# Tuning a minibinder against a bacterial Cu-Zn superoxide dismutase

The starting design was a 63-residue helical minibinder, with its first and third helices lying against the β-strands of a bacterial Cu-Zn superoxide dismutase. All structures and binding effects here were computed, not measured, and may be mistaken.

Target sequence: MHSARTLALAAGLALATGAAAQQMAVAQLINPEGQKVGIATLTQGQDGLTLMVHVRGLAPGLHALHLHSVGKAEAPDFKSAGPHFNPYHKQHGTKNPHGPHAGDLPNLLVDADSVGTAVVKASQVTLGQGVNSLFDTDGSTVVIHEKVDDDNVQADSTNTAGNAGKRLACGVIEWLK

Starting binder: MAESWVRLFAFAVRFLRRQRRRGRRVSFEDLVEEARRFLESEGQERPSEDARRFLRALYRVLS

Structure prediction before any mutation:
């Protein structure tokens, strides 16, 4: 008589362990002179990723804010950050029916004191695993541009970056240590 | 809880910006104590280890 052994020993007890640490990432923002000018924090929730940005020293008005596909922030031009983060191979523009890039975010408002602060939901990206992970093999960056993103309202396939101008602040997305 | 992190972020940014405008230097432990008072309404008497790491990242850039 050979009874099958039960493999489900104490599995329910393992589920009673304490809460896991919150998944969080940060990007320290530097300007073209390499000076620290701000910070972005990223927290993973059930409904997507929350990006919290604070930056100083930018001209008042609207500035494009994007996630870029390479985790390098080499001053002064930050071209090392590569193009917008676009794992789903869509066109640029939050107002483009053929877009947006997963890395396309709302424009950042900078106040009269040259300070920008924003809380943004980034629903198409994750700190976890997947094609839309900000921690893929190339990493990722937060970039703030000189000009407003025109949101590609004309759905122009050649408008790959919203005519946003120079990259004025950039930070590599890293795990919060 | 993303809403708690957003409130902590907003608090810390506002606090550090205000001190900077006043020409006052504050220590990291000053920030943590003020954050503790802020978080008291959320059932905590001191920031968690995760909250302290979060506040330190903000402090290093914004102080």
């Amino acid at each position: 008589m050979h009874s099958a052994r039960t493999l489900a020993l104490a599995a329910g007890l393992a589920l009673a362990t304490g809460a896991a640490a919150q998944q969080m990432a940060v990007a320290q923002l530097i300007n073209p002179e390499g000076q620290k000018v701000g910070i972005a924090t990223l927290t993973q929730g059930q409904d997507g990723l929350t990006l919290m940005v604070h930056v100083r020293g930018l001209a008042p008005g609207l500035h494009a804010l994007h996630l870029h596909s390479v985790g390098k922030a080499e001053a002064p031009d930050f071209k090392s950050a590569g193009p917008h983060f676009n794992p789903y191979h869509k066109q640029h523009g939050t107002k483009n029916p053929h877009g947006p890039h997963a890395g396309d975010l709302p424009n950042l408002l900078v106040d009269a004191d040259s300070v920008g602060t924003a809380v943004v939901k980034a629903s198409q990206v994750t700190l976890g695993q997947g094609v839309n992970s900000l921690f893929d093999t190339d990493g990722s960056t937060v970039v703030i541009h000189e000009k407003v993103d025109d949101d590609n309202v004309q759905a122009d396939s050649t408008n790959t970056a919203g005519n946003a101008g120079k990259r004025l602040a950039c930070g590599v997305i890293e795990w919060l240590k | 809880m993303a809403e708690s992190w957003v409130r902590l972020f907003a608090f810390a940014v506002r606090f550090l910006r205000r001190q900077r405008r006043r020409g006052r230097r504050v220590s990291f432990e000053d920030l943590v104590e003020e954050a503790r008072r802020f978080l008291e309404s959320e059932g905590q008497e001191r920031p968690s280890e995760d909250a302290r790491r979060f506040l330190r990242a903000l402090y290093r850039v914004l102080s």

On helix 1, Trp5, Val6, Phe9 and Val13 covered a target patch that included Met24, Thr43, Met52, His54 and Val119. Further along, Arg17 and Arg21 formed salt bridges around target Asp113, while binder Arg20 lay near the like charge of target Arg56. Helix 3 ran from the target's C-terminal residues toward its Ile39, presenting the nonpolar side chains of Phe54, Leu58, Val61 and Leu62. This design was the first running best, and each mutant was built on the running best of its time.

## Mutant 1

Relative to the running best, Phe9Tyr, Phe54Met and Val61Tyr made the predicted interaction far weaker. Both phenylalanines had rested against target Met52, and Val61 against target Gln28, Gly38 and Ile39. The mutant could not be placed reliably, so the cause remained open.

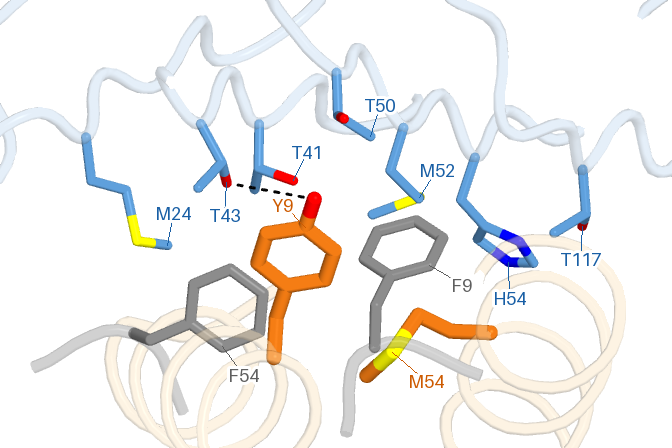
Phe9Tyr and Phe54Met near target Thr41, Met52 and His54, with old side chains gray, new ones orange and target residues blue. Dashes in these pictures mark polar contacts in a single prediction; some don't hold up in repeat predictions, and the text doesn't count them.

## Mutant 2

Within the binder, Arg17Tyr, Ala57Phe and Leu62Ile greatly decreased predicted affinity. Tyrosine lacks the charge that had paired Arg17 with target Asp111 and Asp113, and phenylalanine added bulk where Ala57 had grazed target Ile39. No dependable binding position emerged to test either explanation.

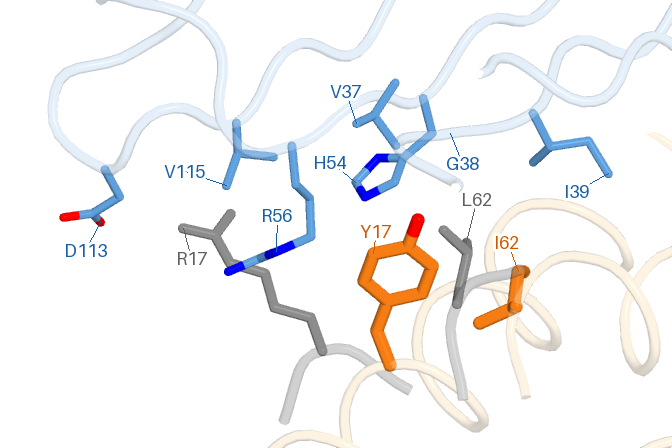
Arg17Tyr and Leu62Ile with target Ile39, His54, Asp113 and Val115.

## Mutant 3

With Val6Ile, Phe9Leu and Arg21Lys, predicted binding weakened sharply. Val6 and Phe9 had both leaned on target Met52, and the new contacts were uncertain. Because the substitutions preserved hydrophobicity or charge, side-chain shape may have mattered.

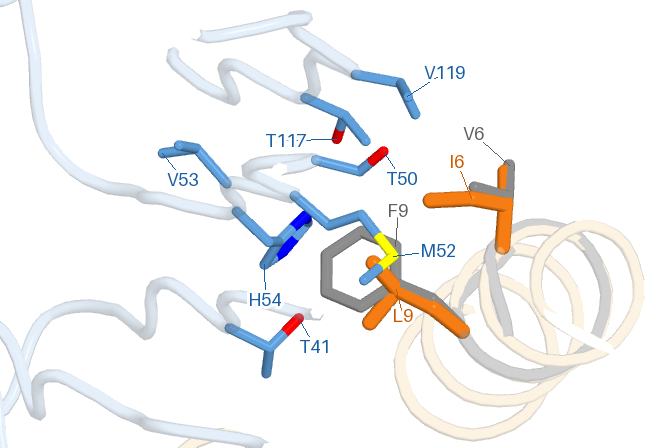
Phe9Leu and Val6Ile laid onto the earlier pose, with target Met52, Val53 and Val119.

## Mutant 4

When Ala2Arg, Val13Asp and Leu58Phe were introduced, the modelled complex was far weaker. Val13 had touched target His54, and Leu58 target Ile39. Burying a charge or fitting a larger ring could have been costly, but the mutant's placement was too uncertain to tell.

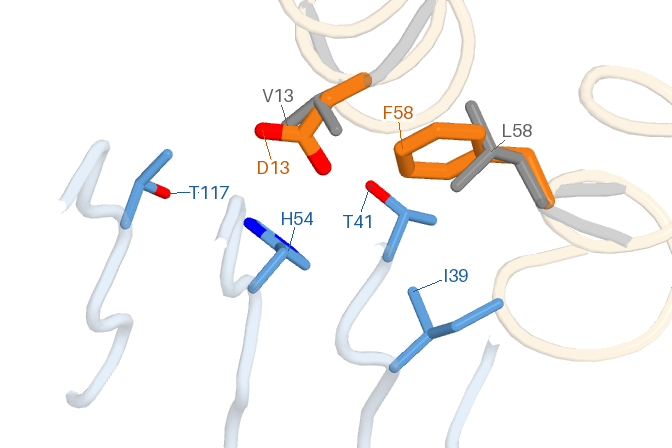
Val13Asp and Leu58Phe laid onto the earlier pose, with target Ile39, Thr41 and His54.

## Mutant 5

Once Val6Met, Arg17Met and Phe54Tyr were made, the binder was expected to grip far more loosely than the running best. Position 17 lost its charge, and a hydroxyl was added to the ring that had met target Thr41 and Met52. Without a trustworthy pose, neither could be blamed.

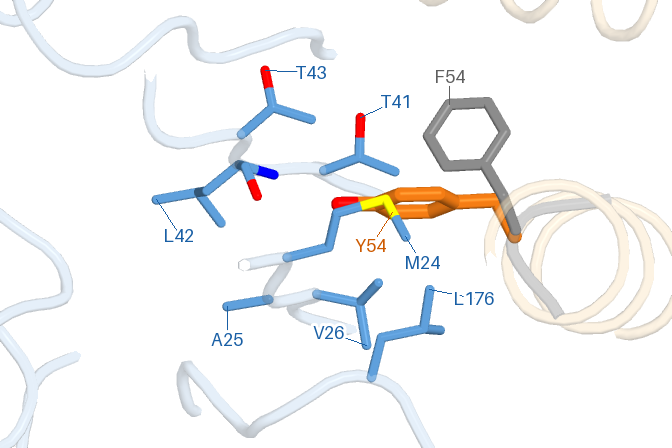
Phe54Tyr laid onto the earlier pose, with target Met24, Val26 and Thr41.

## Mutant 6

Compared with the running best, Trp5Thr, Arg17Asn and Ala57Leu made the computed interaction much weaker. Trp5 had spread across target Gln22, Met24 and Thr43, an area probably too broad for threonine. The new contacts could not be assigned.

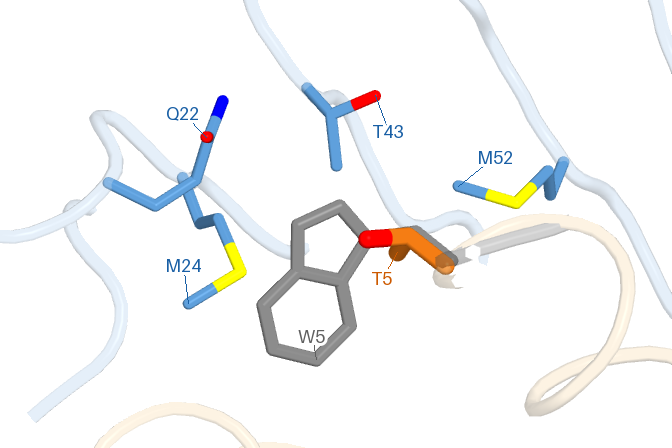
Trp5Thr laid onto the earlier pose, with target Gln22, Met24 and Thr43.

## Mutant 7

The Phe9Met, Phe54Leu and Leu62His substitutions decreased predicted affinity. The binder shifted, and position 54 left target Thr41 and Met52 for Met24, Val26 and Leu176. Binder His62 hydrogen-bonded to target His54 but gave up Ile39, so the polar gain apparently did not repay the lost packing.

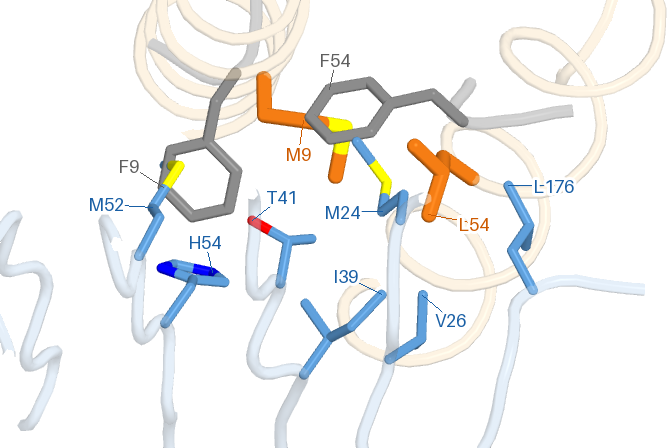
Phe54Leu and Phe9Met with target Met24, Val26, Met52 and Leu176.

## Mutant 8

With Phe9Leu, Arg17Tyr and Leu58Gln, modelled binding weakened greatly. The binder sat differently: Leu9 met target Ile39 and His54, Tyr17 reached target Met24 and Leu176, and Gln58 hydrogen-bonded to target Thr41. These contacts came in place of the original arrangement.

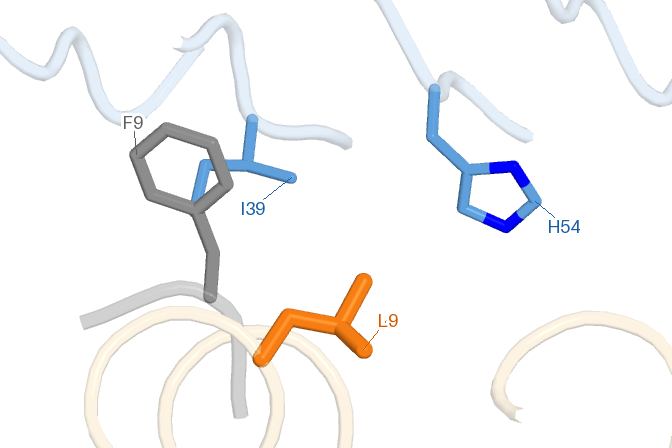
Phe9Leu with target Ile39 and His54, the old binder laid onto the new pose.

## Mutant 9

When Asp50Lys, Arg53Met and Tyr59Trp were introduced, the predicted complex was tighter, and all three were carried forward. Lys50 kept the contact with target Met24, and Met53 those with target Leu176 and Lys177. Lysine's longer hydrocarbon stem may have suited Met24, and neutral methionine may have eased repulsion from Lys177. Binder Trp59 made no lasting contact, and Arg21 lost its salt bridge to target Asp113.

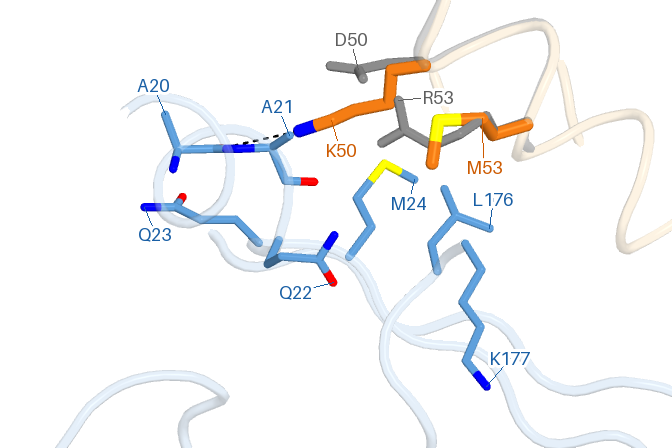
Asp50Lys and Arg53Met with target Met24, Leu176 and Lys177.

## Mutant 10

Once Met1Asp, Val13Thr and Arg17Asp were made, the binder was predicted to grip more tightly, and it became the running best. Asp1 stayed off the target, while Thr13 remained against target His54. Position 17 traded salt bridges with target Asp111 and Asp113 for a hydrogen bond to His54. Its negative charge may also have helped binder Arg20 settle against target Arg56, although no substitution was tested alone.

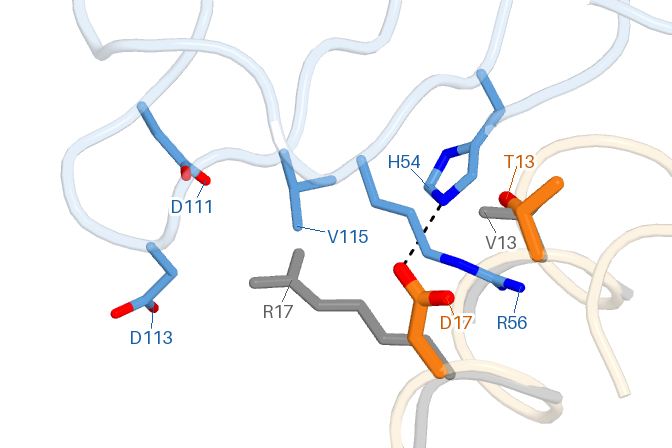
Arg17Asp and Val13Thr with target His54, Arg56, Asp111 and Asp113.

## Mutant 11

Relative to the running best, Val32Ile, Lys50Asp and Leu62Phe made the predicted interaction far weaker. Lys50 had lain along target Met24 and Leu176, and Leu62 against target Ile39 and His54, while Val32 was off the interface. The result fitted a preference for lysine over aspartate, but with no reliable pose, crowding by Phe62 was also plausible.

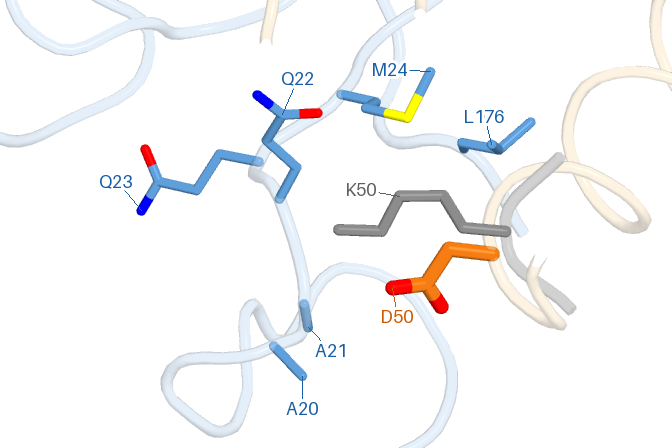
Lys50Asp with target Gln22, Met24 and Leu176.

## Mutant 12

Within the binder, Trp5Met, Thr13Ser and Arg20Glu lowered computed affinity. Met5 only brushed the target, losing tryptophan's hold on its Met24 and Thr43, while Ser13 still met target His54. Target Arg56 gained a salt bridge with binder Asp17 but lost its backbone hydrogen bond with binder Val61. Better charge matching seemingly did not offset the losses.

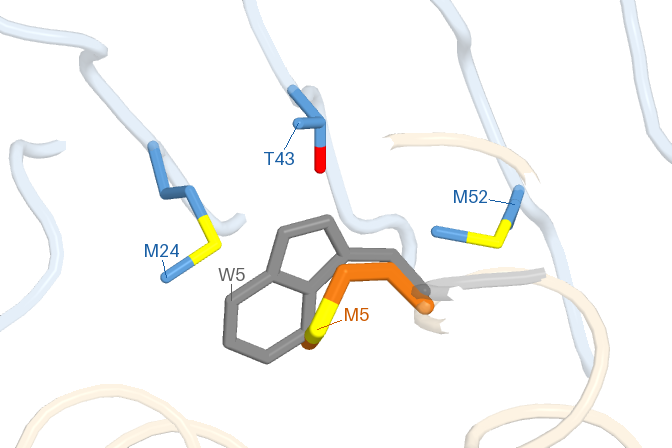
Trp5Met with target Met24, Thr43 and Met52.

## Mutant 13

With Trp5Gln, Val6Leu and Ala57Ile, predicted binding fell steeply. Position 5 left target Met24 and Thr43 for Met52, while Leu6 kept valine's partners. Ile57 reached target Leu176 as binder Met53 lost it, and Lys50 parted from target Met24. Uncovering that methionine may have contributed.

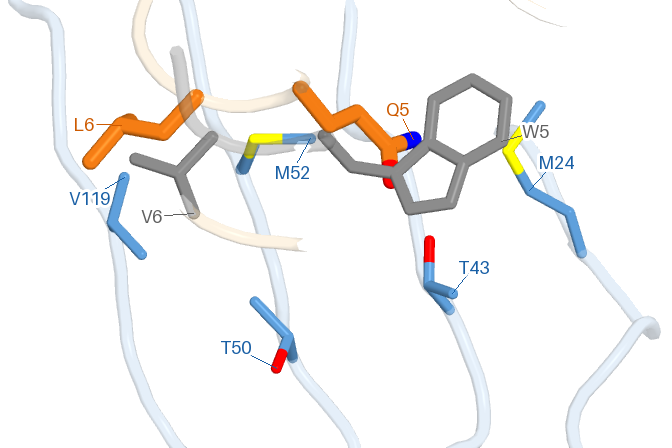
Trp5Gln and Val6Leu with target Met24, Thr43, Met52 and Val119.

## Mutant 14

When Phe9Tyr, Lys50Tyr and Val61Ala were introduced, the modelled complex was weaker. Both tyrosines hydrogen-bonded to the target's backbone. However, Ala61 retained only target Ile39, losing Gln28, Gly38 and Arg56, and binder Phe54 left target Met52. Those losses probably outweighed the new bonds.

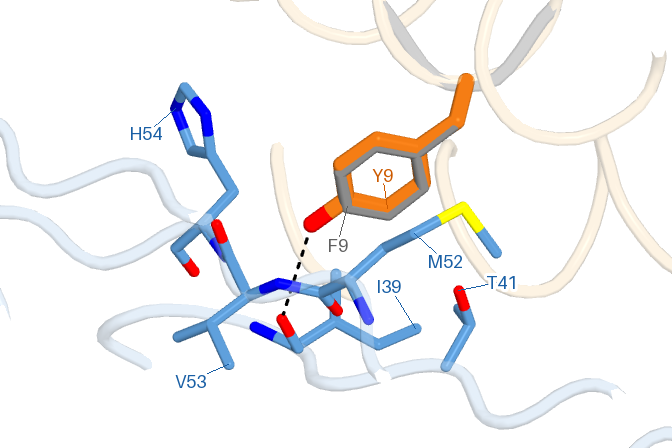
Phe9Tyr with target Ile39, Met52, Val53 and His54, the old binder laid onto the new pose.

## Mutant 15

Once Asp17Asn, Arg21Gln and Ala57Arg were made, the expected grip was far looser than that of the running best. Asn17 lost the hydrogen bond to target His54 despite its similar shape, suggesting that aspartate's charge mattered. Binder Gln21 stayed peripheral, and the long Arg57 found only glancing contacts.

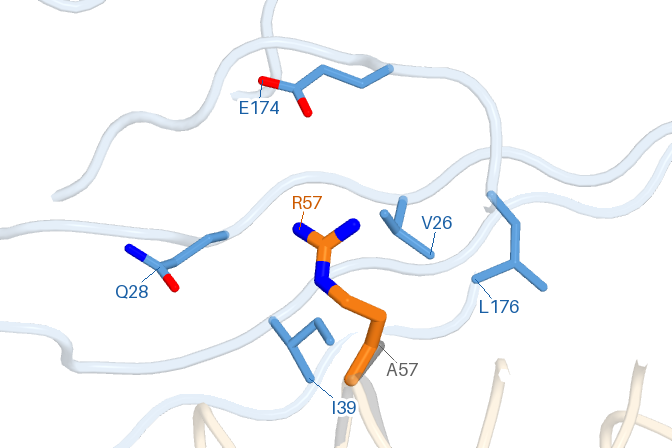
Ala57Arg with target Val26, Ile39, Glu174 and Leu176, the old binder laid onto the new pose.

## Mutant 16

Compared with the running best, Asp17Trp, Arg20His and Val61Asn made the computed interaction weaker. Trp17 lay against target Arg56 and Val115 without bonding to His54, and His20 scarcely reached target Arg56. Asn61 hydrogen-bonded to target Gln28 but lost Gly38 and the backbone bond with Arg56, possibly a poor exchange.

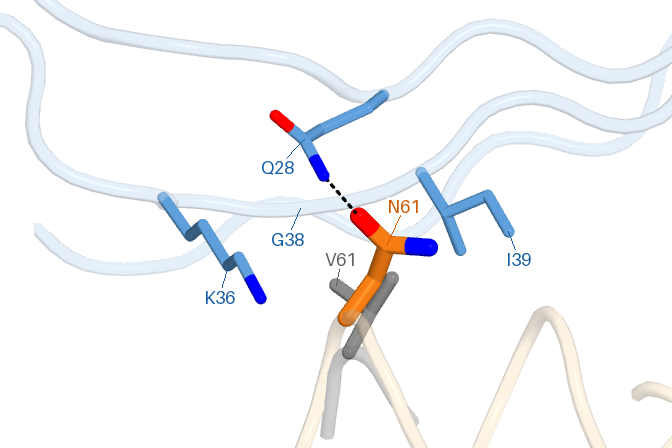
Val61Asn with target Gln28, Gly38 and Ile39.

## Mutant 17

The Phe9Ile, Arg21Glu and Phe54Tyr substitutions sharply decreased predicted affinity. Phe9 had spanned target Thr41, Met52, Val53 and His54, whereas isoleucine reached only His54. Binder Tyr54 kept phenylalanine's partners, and Glu21 had none. The binder shifted and its Trp5 left target Met24 and Thr43, suggesting that the ring at position 9 had helped seat helix 1.

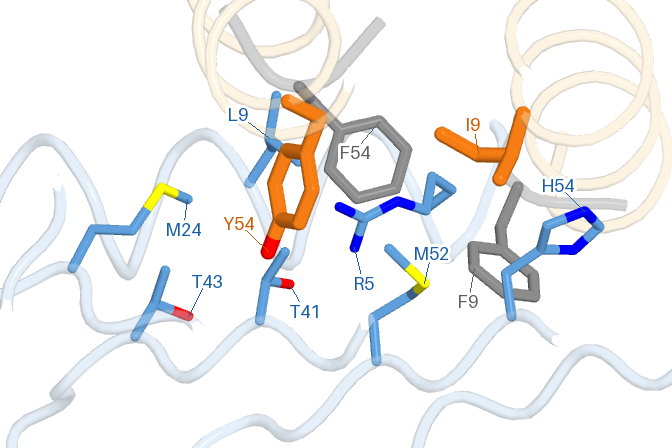
Phe54Tyr and Phe9Ile with target Met24, Thr41, Met52 and His54.

## Mutant 18

With Glu34Ala, Met53Arg and Leu58Ile, predicted binding held roughly steady, and the substitutions were not kept. Position 34 was off the interface. Arg53 still met target Leu176 and Lys177 and hydrogen-bonded to the latter's backbone, while binder Ile58 and Leu62 drew away from target Ile39. Gains and losses may have cancelled.

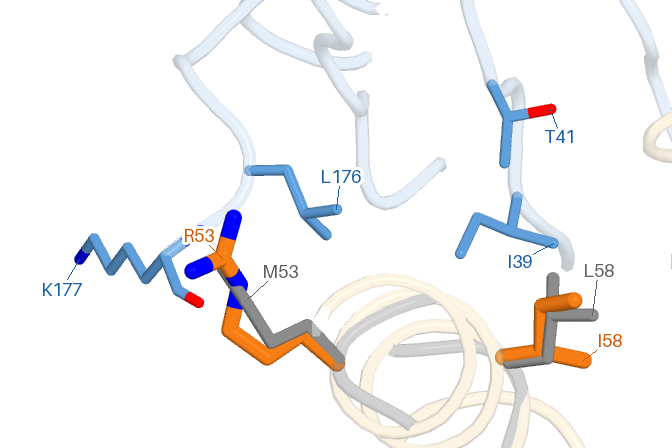
Met53Arg and Leu58Ile with target Ile39, Leu176 and Lys177.

## Mutant 19

When Ala2Ile, Phe9Tyr and Asp17Glu were introduced, the computed complex was far weaker. Ile2 settled on target Thr43, which binder Trp5 lost. Tyr9 bonded to the target's backbone but no longer covered its Thr41. Glu17 kept the bond to target His54 and added a salt bridge with Arg56, whose backbone bond with binder Val61 disappeared. These mixed changes did not explain so large a drop.

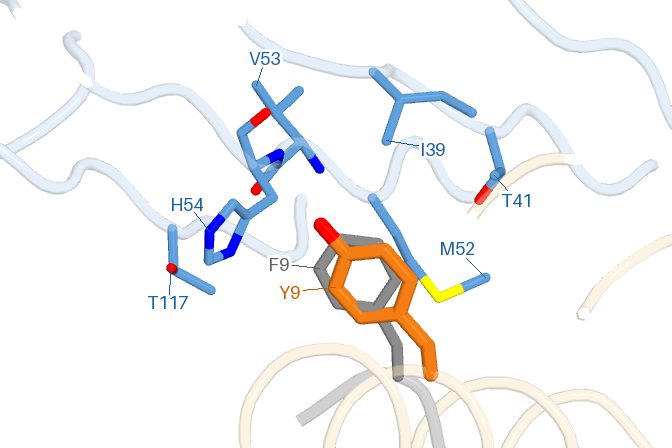
Phe9Tyr with target Thr41, Met52, Val53 and His54.

## The overall best design

Mutant 10 was the overall best, with far better predicted binding than the start and a confidently modelled interface. It carried Met1Asp, Val13Thr, Arg17Asp, Asp50Lys, Arg53Met and Tyr59Trp.

Final binder: DAESWVRLFAFATRFLDRQRRRGRRVSFEDLVEEARRFLESEGQERPSEKARMFLRALWRVLS

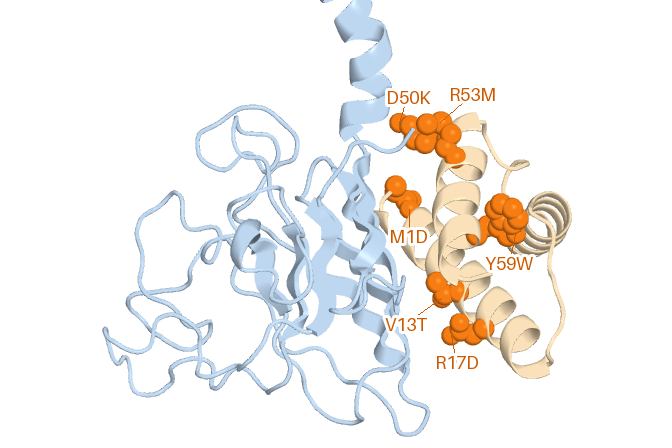
The final complex, with the target pale blue, the binder pale orange and side chains that differ from the start as orange spheres.

## What this target wants from a binder

Because substitutions always came in threes, preferences at single positions remained inferences. The predictions favored an aromatic core of binder Trp5, Phe9 and Phe54, supported by Val6, over target Met24, Thr41, Thr43 and Met52. They also favored aliphatic Leu58, Val61 and Leu62 around target Ile39.

The predicted gains came around that core. On helix 1, the favored pair was a small Thr13 and an acidic Asp17, both facing target His54. On helix 3, it was a long Lys50 beside target Met24 and Leu176, with Met53 along the target's C-terminus, although arginine also appeared acceptable at position 53.

The predictions argued against replacing the core rings, even by tyrosine at 9 or 54, and against enlarging binder Ala57 or altering Val61 or Leu62, since every mutant containing such a change fared worse. Above all, they discouraged giving up established packing for extra hydrogen bonds or salt bridges.